The starting design was an antibody Fv modelled against the molybdopterin synthase sulfur carrier subunit from Gammaproteobacteria. It sat on a largely helical surface, which it met mainly through its heavy chain.

Target: MIKVIFFAALREQLGSAGTEISADLATTVAEVKVALGEKNNDWQDYLTNNSLLCAVNHQMVNNDFLVKAGDEVAFFPPVTGG

Starting design: VH: QVQLVQSGAEVKKPGASVKVSCKASGYNFLFHAIHWVRQAPGQGLEWIGYIRPLSGATYYNQKFKNRVTMTRDTSTSTAYMELSRLRSEDTAVYYCARRDYLPGTDLVTPAIWGQGTTLTVSS VL: DIQMTQSPSSLSASVGDRVTITCKASQSIYKLGENSLNWYQQKPGKAPKLLIYAASNLQSGVPSRFSGSGSGTDFTLTISPVQAEDFATYYCQQNYDRPWTFGAGTKLELK

Computed backbone of the complex, before any changes:
Amino acid sequence: MIKVIFFAALREQLGSAGTEISADLATTVAEVKVALGEKNNDWQDYLTNNSLLCAVNHQMVNNDFLVKAGDEVAFFPPVTGG
Amino acid sequence: QVQLVQSGAEVKKPGASVKVSCKASGYNFLFHAIHWVRQAPGQGLEWIGYIRPLSGATYYNQKFKNRVTMTRDTSTSTAYMELSRLRSEDTAVYYCARRDYLPGTDLVTPAIWGQGTTLTVSS
Amino acid sequence: DIQMTQSPSSLSASVGDRVTITCKASQSIYKLGENSLNWYQQKPGKAPKLLIYAASNLQSGVPSRFSGSGSGTDFTLTISPVQAEDFATYYCQQNYDRPWTFGAGTKLELK
């Protein structure tokens, strides 16, 4: 399983603090976003926001970053001032 | 209304190729993998593989790996399956299906199916 | 590959009967807290329709006369009471490991 965490205003927007995704369904951060939107259709618009920030195991990453079972993937809302 | 509409029946000779289309509507095409399954006359169902529309990533049943190619066109929300070097044994109905998460689980399965495309391979 | 063995291959029933179809996996298909076993119904000339997922859960819109049970390797689909629209072929399918595989089917026919 890949552990997914939503931070700050994103938690409120999605109505969730996080979830888990099977590592069989995603090998990159981009694929984690797709799997999350597949899991909850209401999340799709928030997850397609190009300004959405991501960390894997506490390191800020881009969408191409590889993920594996046991990883923690965190998403943060887009920022306007950093 | 979620819907998958497949291309029409095909008749091919051995050695040829076929490309079946599957047009999706009523949902965001990028967020659901499209699976392909076939059924020979009078026989059961056989899983061929899937494509993830956003990335184009595919997974093929090894039985078909050297003969099948799955692609998609995100601008038309259409998935394609091409099968090459056709044999008479490839005569079957070919289905596309959208996979869904199964509520209350972390599992997925084909849940919404196209109408099927009949392929006949004969000399 | 995981082999899915269904029995019987066919059976006859009357409207109102209770019928039971079995499916056996060649290895345990328990994964992520669930049994990775689904049941599909297929009528002639139509695409398969998902009935039961994770061994025992009804898909939305499926009547409660359909039920599923079992765990690990041994699974059962029960139809009680059988209705006229239930005469069809039933397939079990595992989504535990790729390639995903189906049972050979059980044809339910009117007696």

With each chain numbered sequentially, heavy F31 and L54 lay against target V34, and heavy Y101 and V108 against target L25, whose backbone accepted a hydrogen bond from heavy R52. Heavy H32 touched target E38. Salt bridges joined heavy R99, heavy D106 and light K31 to target E38, K39 and D24, respectively. All structures and effects described here were computed, and none was confirmed by experiment.

## Variant 1: heavy R99I and Y101F

Heavy R99I removed the arginine paired with target E38, and heavy Y101F took the hydroxyl from a ring touching target L25, E38 and K39. Predicted binding was far worse than that of the starting design. No reliable pose emerged, but isoleucine cannot form a salt bridge, which made the lost charge a plausible cause.

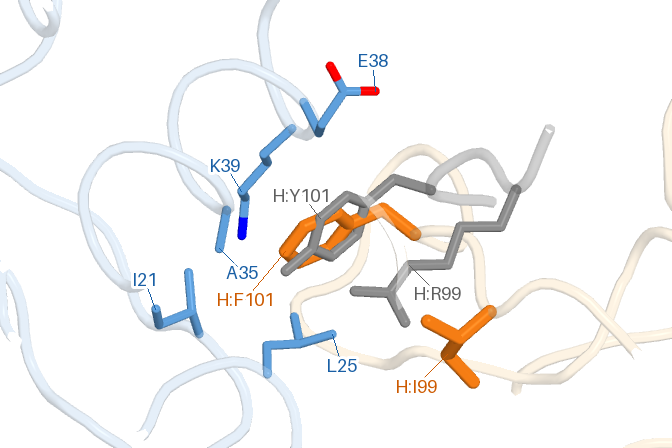
Heavy Y101F and R99I near target L25, E38 and K39, with old side chains gray, new ones orange and target residues blue. These views use one predicted model apiece and draw its polar contacts as dashes; only those that persist from model to model count as bonds in the text.

## Variant 2: heavy F31Y and R99H

Heavy F31Y added a hydroxyl to the ring lying on target V34, G37, Q44 and T48, while heavy R99H replaced the partner of target E38. The pair severely hurt modelled binding and left the pose uncertain. Histidine, shorter than arginine and mostly neutral, probably served the glutamate poorly, although the tyrosine may have contributed.

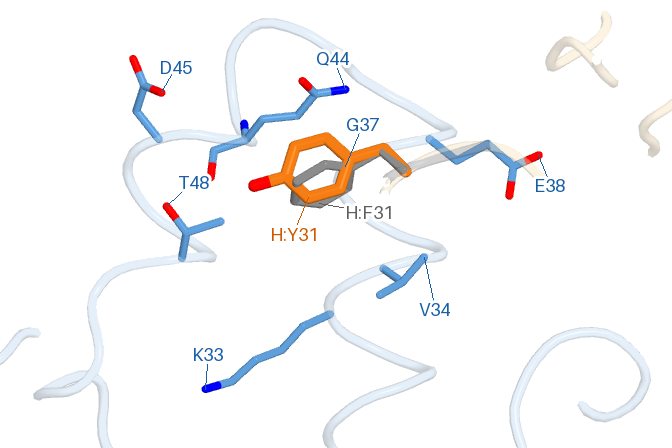
Heavy F31Y, laid onto the earlier design's pose, near target V34, G37, Q44 and T48.

## Variant 3: heavy R99V and V108I

Heavy R99V removed the charge facing target E38, and heavy V108I enlarged a side chain resting on target L25. Predicted affinity was far lower than that of the working design. The complex could not be placed with confidence; a missing salt bridge, crowding or both could have been responsible.

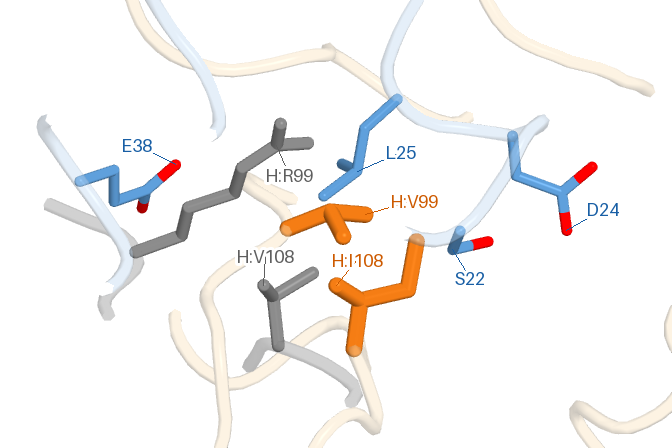
Heavy V108I and R99V near target L25 and E38.

## Variant 4: heavy L54V

Heavy L54V shortened a CDR-H2 residue that touched target V34. Computed binding was on par with that of the working design, which was retained. Valine still reached target V34, suggesting that the smaller hydrocarbon sufficed. Elsewhere, the salt bridge between light K31 and target D24 disappeared.

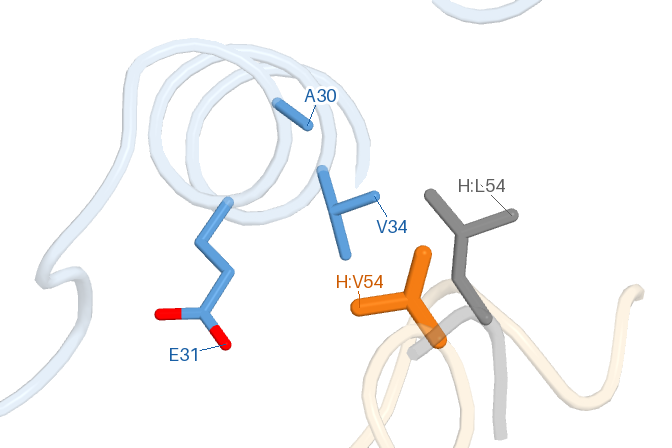
Heavy L54V beside target A30, E31 and V34.

## Variant 5: heavy L30I and Y101F

Heavy L30I altered a residue grazing target V34, and heavy Y101F made the ring against target L25, E38 and K39 less polar. Together they helped predicted binding and entered the working design. Both positions kept their contacts, and heavy R99 now also packed against target E38. Phenylalanine may have better suited the leucine and the hydrocarbon stems of the charged residues, but neither substitution was tested alone.

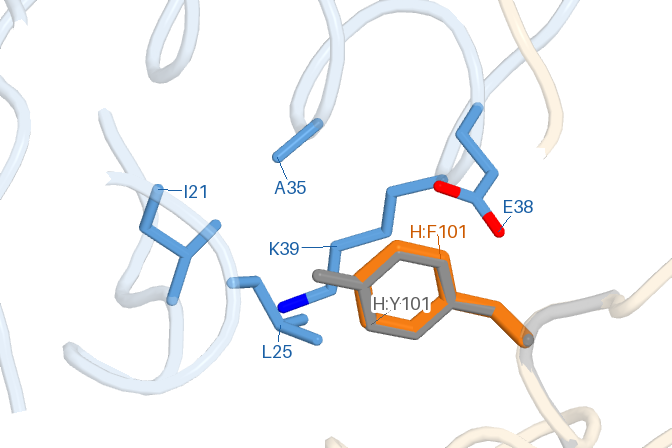
Heavy Y101F among target L25, A35, E38 and K39.

## Variant 6: heavy V108L

Heavy V108L lengthened the CDR-H3 side chain resting on target L25. Expected affinity fell far below that of the working design, and no dependable pose was found. Since both residues are hydrophobic, size or branching was the likely difficulty.

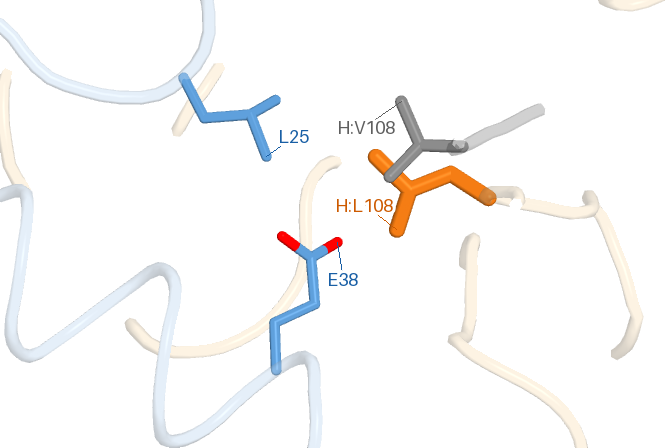
Heavy V108L near target L25 and E38.

## Variant 7: heavy D100R and light R98V

Heavy D100R reversed a charge at the fringe of target E38, and light R98V removed one at the fringe of target D24. Modelled binding was about the same, and neither was kept. Heavy R100 remained marginal, and light V98 made no lasting contact. Both positions seemed peripheral, though opposing effects could have cancelled.

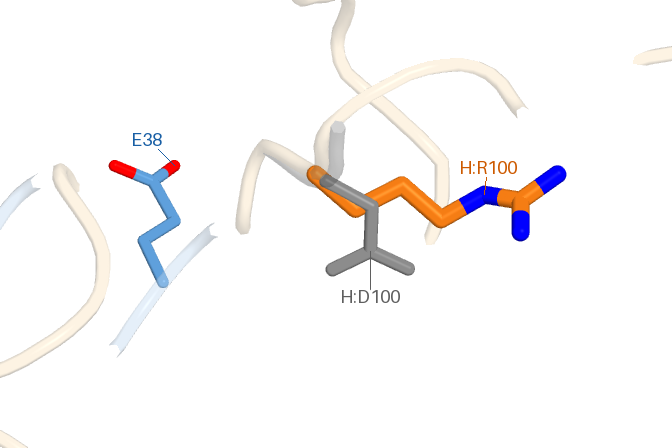
Heavy D100R near target E38.

## Variant 8: heavy P53I and R99T

Heavy P53I replaced a proline with no persistent target contact, while heavy R99T replaced the arginine packed and paired with target E38. The combination greatly hurt computed binding and gave no trustworthy pose. Like isoleucine, histidine and valine, threonine lacks arginine's reach and dependable charge, which again pointed to the salt bridge.

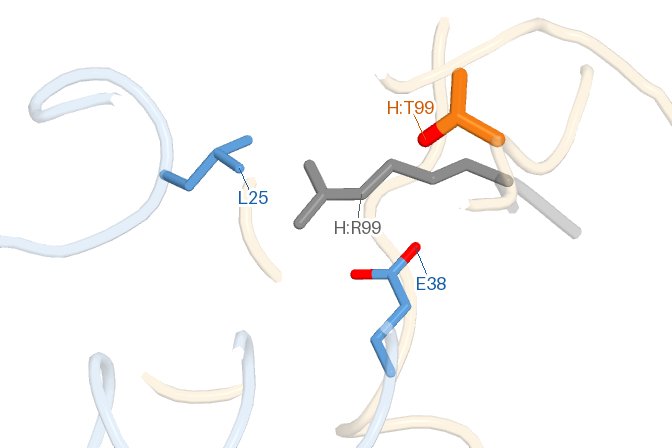
Heavy R99T near target L25 and E38.

## Variant 9: heavy I30F and F101Y

Heavy I30F enlarged the residue grazing target V34, and heavy F101Y restored the hydroxyl to the ring on target L25, E38 and K39. Predicted affinity was lower than that of the working design. The contacts were unchanged and did not explain the decline. It was consistent with a preference for isoleucine at heavy 30, phenylalanine at heavy 101, or both.

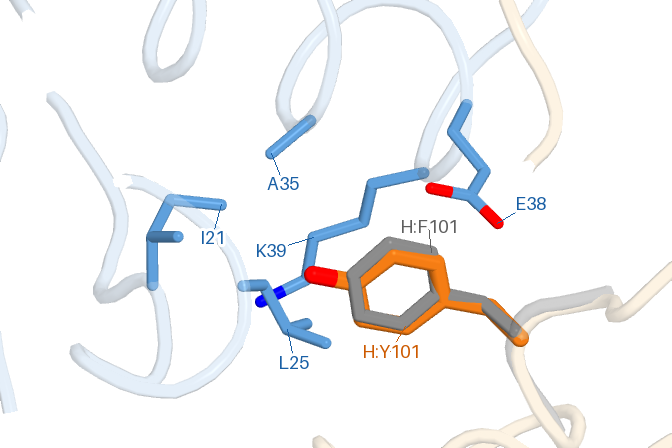
Heavy F101Y among target L25, A35, E38 and K39.

## Variant 10: heavy I30V and F101T

Heavy I30V trimmed the marginal neighbor of target V34, and heavy F101T removed the ring covering target L25, E38 and K39. Modelled binding was far worse, with no settled pose. A small polar threonine probably could not cover the same surface, although the valine's share was unknown.

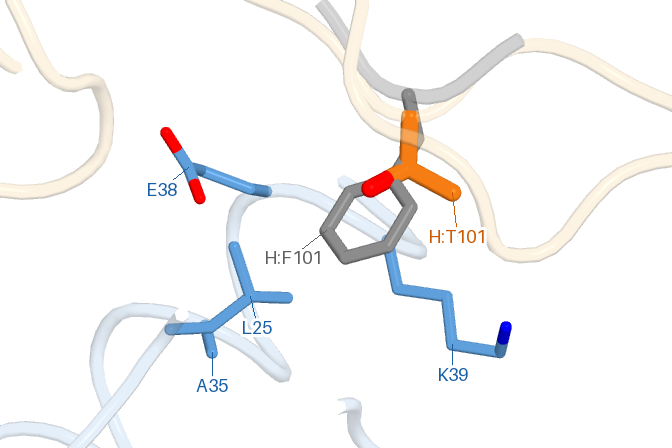
Heavy F101T near target L25, E38 and K39.

## Variant 11: heavy F31I and S55K

Heavy F31I replaced the ring spanning target V34, G37, Q44 and T48, and heavy S55K replaced a serine hydrogen-bonded to target E31. The pair sharply weakened predicted binding, leaving the new contacts undefined. Isoleucine may have fitted poorly over the flat patch at the glycine, or lysine may have been too long despite its complementary charge.

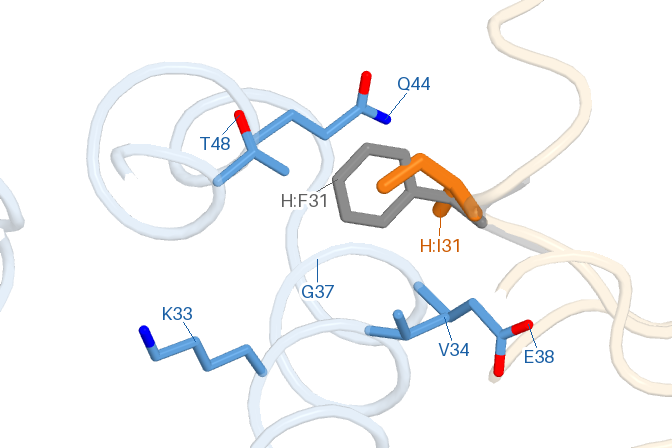
Heavy F31I near target V34, G37, Q44 and T48.

## Variant 12: heavy V108A

Heavy V108A cut the side chain on target L25 back to a methyl group. Computed affinity was far lower, and the pose was unresolved. Alanine presumably left a gap. Taken with the leucine result, this suggested a space closely matched to valine.

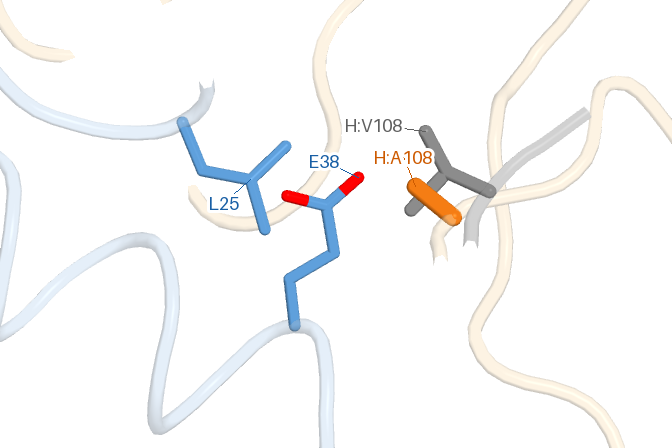
Heavy V108A near target L25 and E38.

## Variant 13: heavy P53I and L54V

Heavy P53I changed the proline that lacked a stable target contact, and heavy L54V shortened its neighbor on target V34. Predicted binding was better than that of the working design, and both were carried forward. Heavy I53 still made no regular contact, but heavy V54 touched target E31 as well as V34, and heavy S55 packed against that glutamate too. Because heavy L54V alone had been neutral in the starting design, replacing the proline may have let the loop settle differently.

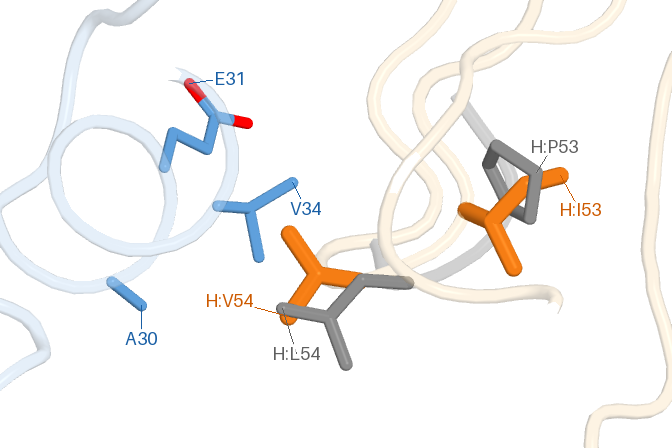
Heavy L54V and P53I near target A30, E31 and V34.

## Variant 14: heavy A57N

Heavy A57N put an amide where alanine had scarcely reached target E31. It helped modelled binding and joined the working design. The asparagine hydrogen-bonded to target E31, while heavy I30 and V54 gained packing against target V34 and A30, respectively. A donor long enough to reach the carboxylate probably helped seat the loops on the helix.

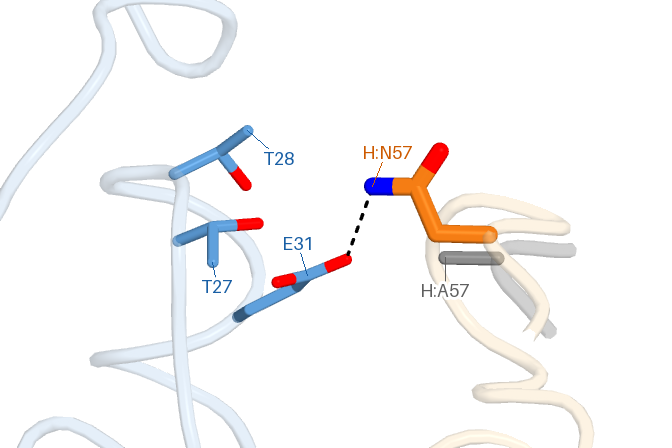
Heavy A57N near target T27, T28 and E31.

## Variant 15: heavy D106Q

Heavy D106Q exchanged the salt-bridge partner of target K39 for a longer, neutral residue. Expected affinity was about the same, and the aspartate stayed. Glutamine hydrogen-bonded to target K39 and the backbone of target E20, and lay against target M1, which plausibly offset the lost ion pair.

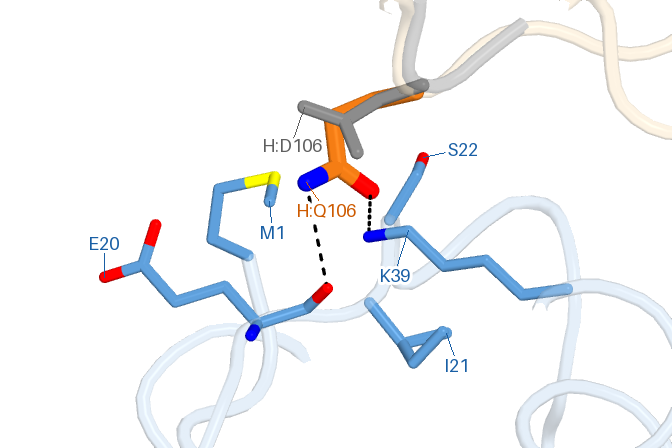
Heavy D106Q near target M1, E20 and K39.

## The final design and the target's preferences

Variant 14 was the best overall, carrying heavy L30I, P53I, L54V, A57N and Y101F. Its predicted binding was far better than that of the starting design, and its interface was modelled with confidence.

Final design: VH: QVQLVQSGAEVKKPGASVKVSCKASGYNFIFHAIHWVRQAPGQGLEWIGYIRIVSGNTYYNQKFKNRVTMTRDTSTSTAYMELSRLRSEDTAVYYCARRDFLPGTDLVTPAIWGQGTTLTVSS VL: DIQMTQSPSSLSASVGDRVTITCKASQSIYKLGENSLNWYQQKPGKAPKLLIYAASNLQSGVPSRFSGSGSGTDFTLTISPVQAEDFATYYCQQNYDRPWTFGAGTKLELK

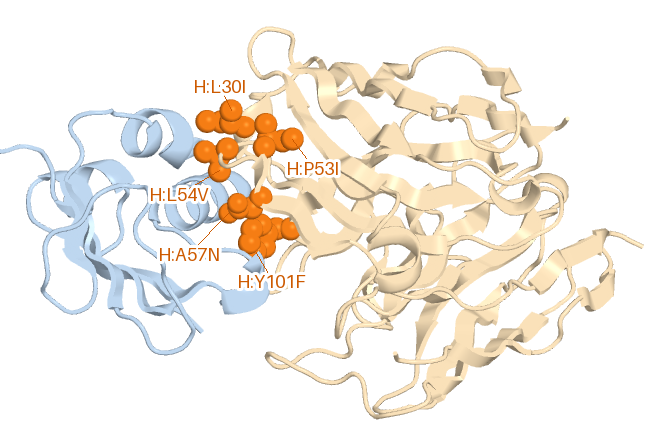
The final complex, with the target pale blue, the binder pale orange and side chains that differ from the start as orange spheres.

The predictions favored a CDR-H3 closely fitted to target L25 and E38, with arginine at heavy 99, an aromatic ring at heavy 101 and valine at heavy 108. Only the valine was probed by single substitutions, but every variant lacking the arginine fared far worse. Phenylalanine at heavy 101 did best together with isoleucine at heavy 30, and the ring of heavy F31 appeared worth preserving over target V34 and G37.

Around target E31, the predictions favored hydrogen-bond donors, with heavy N57 joining S55 and the salt-bridging R52, beside the hydrophobic pair of heavy I53 and V54. Charge seemed less important at heavy 100, heavy 106 and light 98. The changes to avoid were resizing heavy V108 and, on the evidence of paired substitutions, removing the charge of heavy R99, losing the ring at heavy 101, or replacing heavy F31 and S55 together.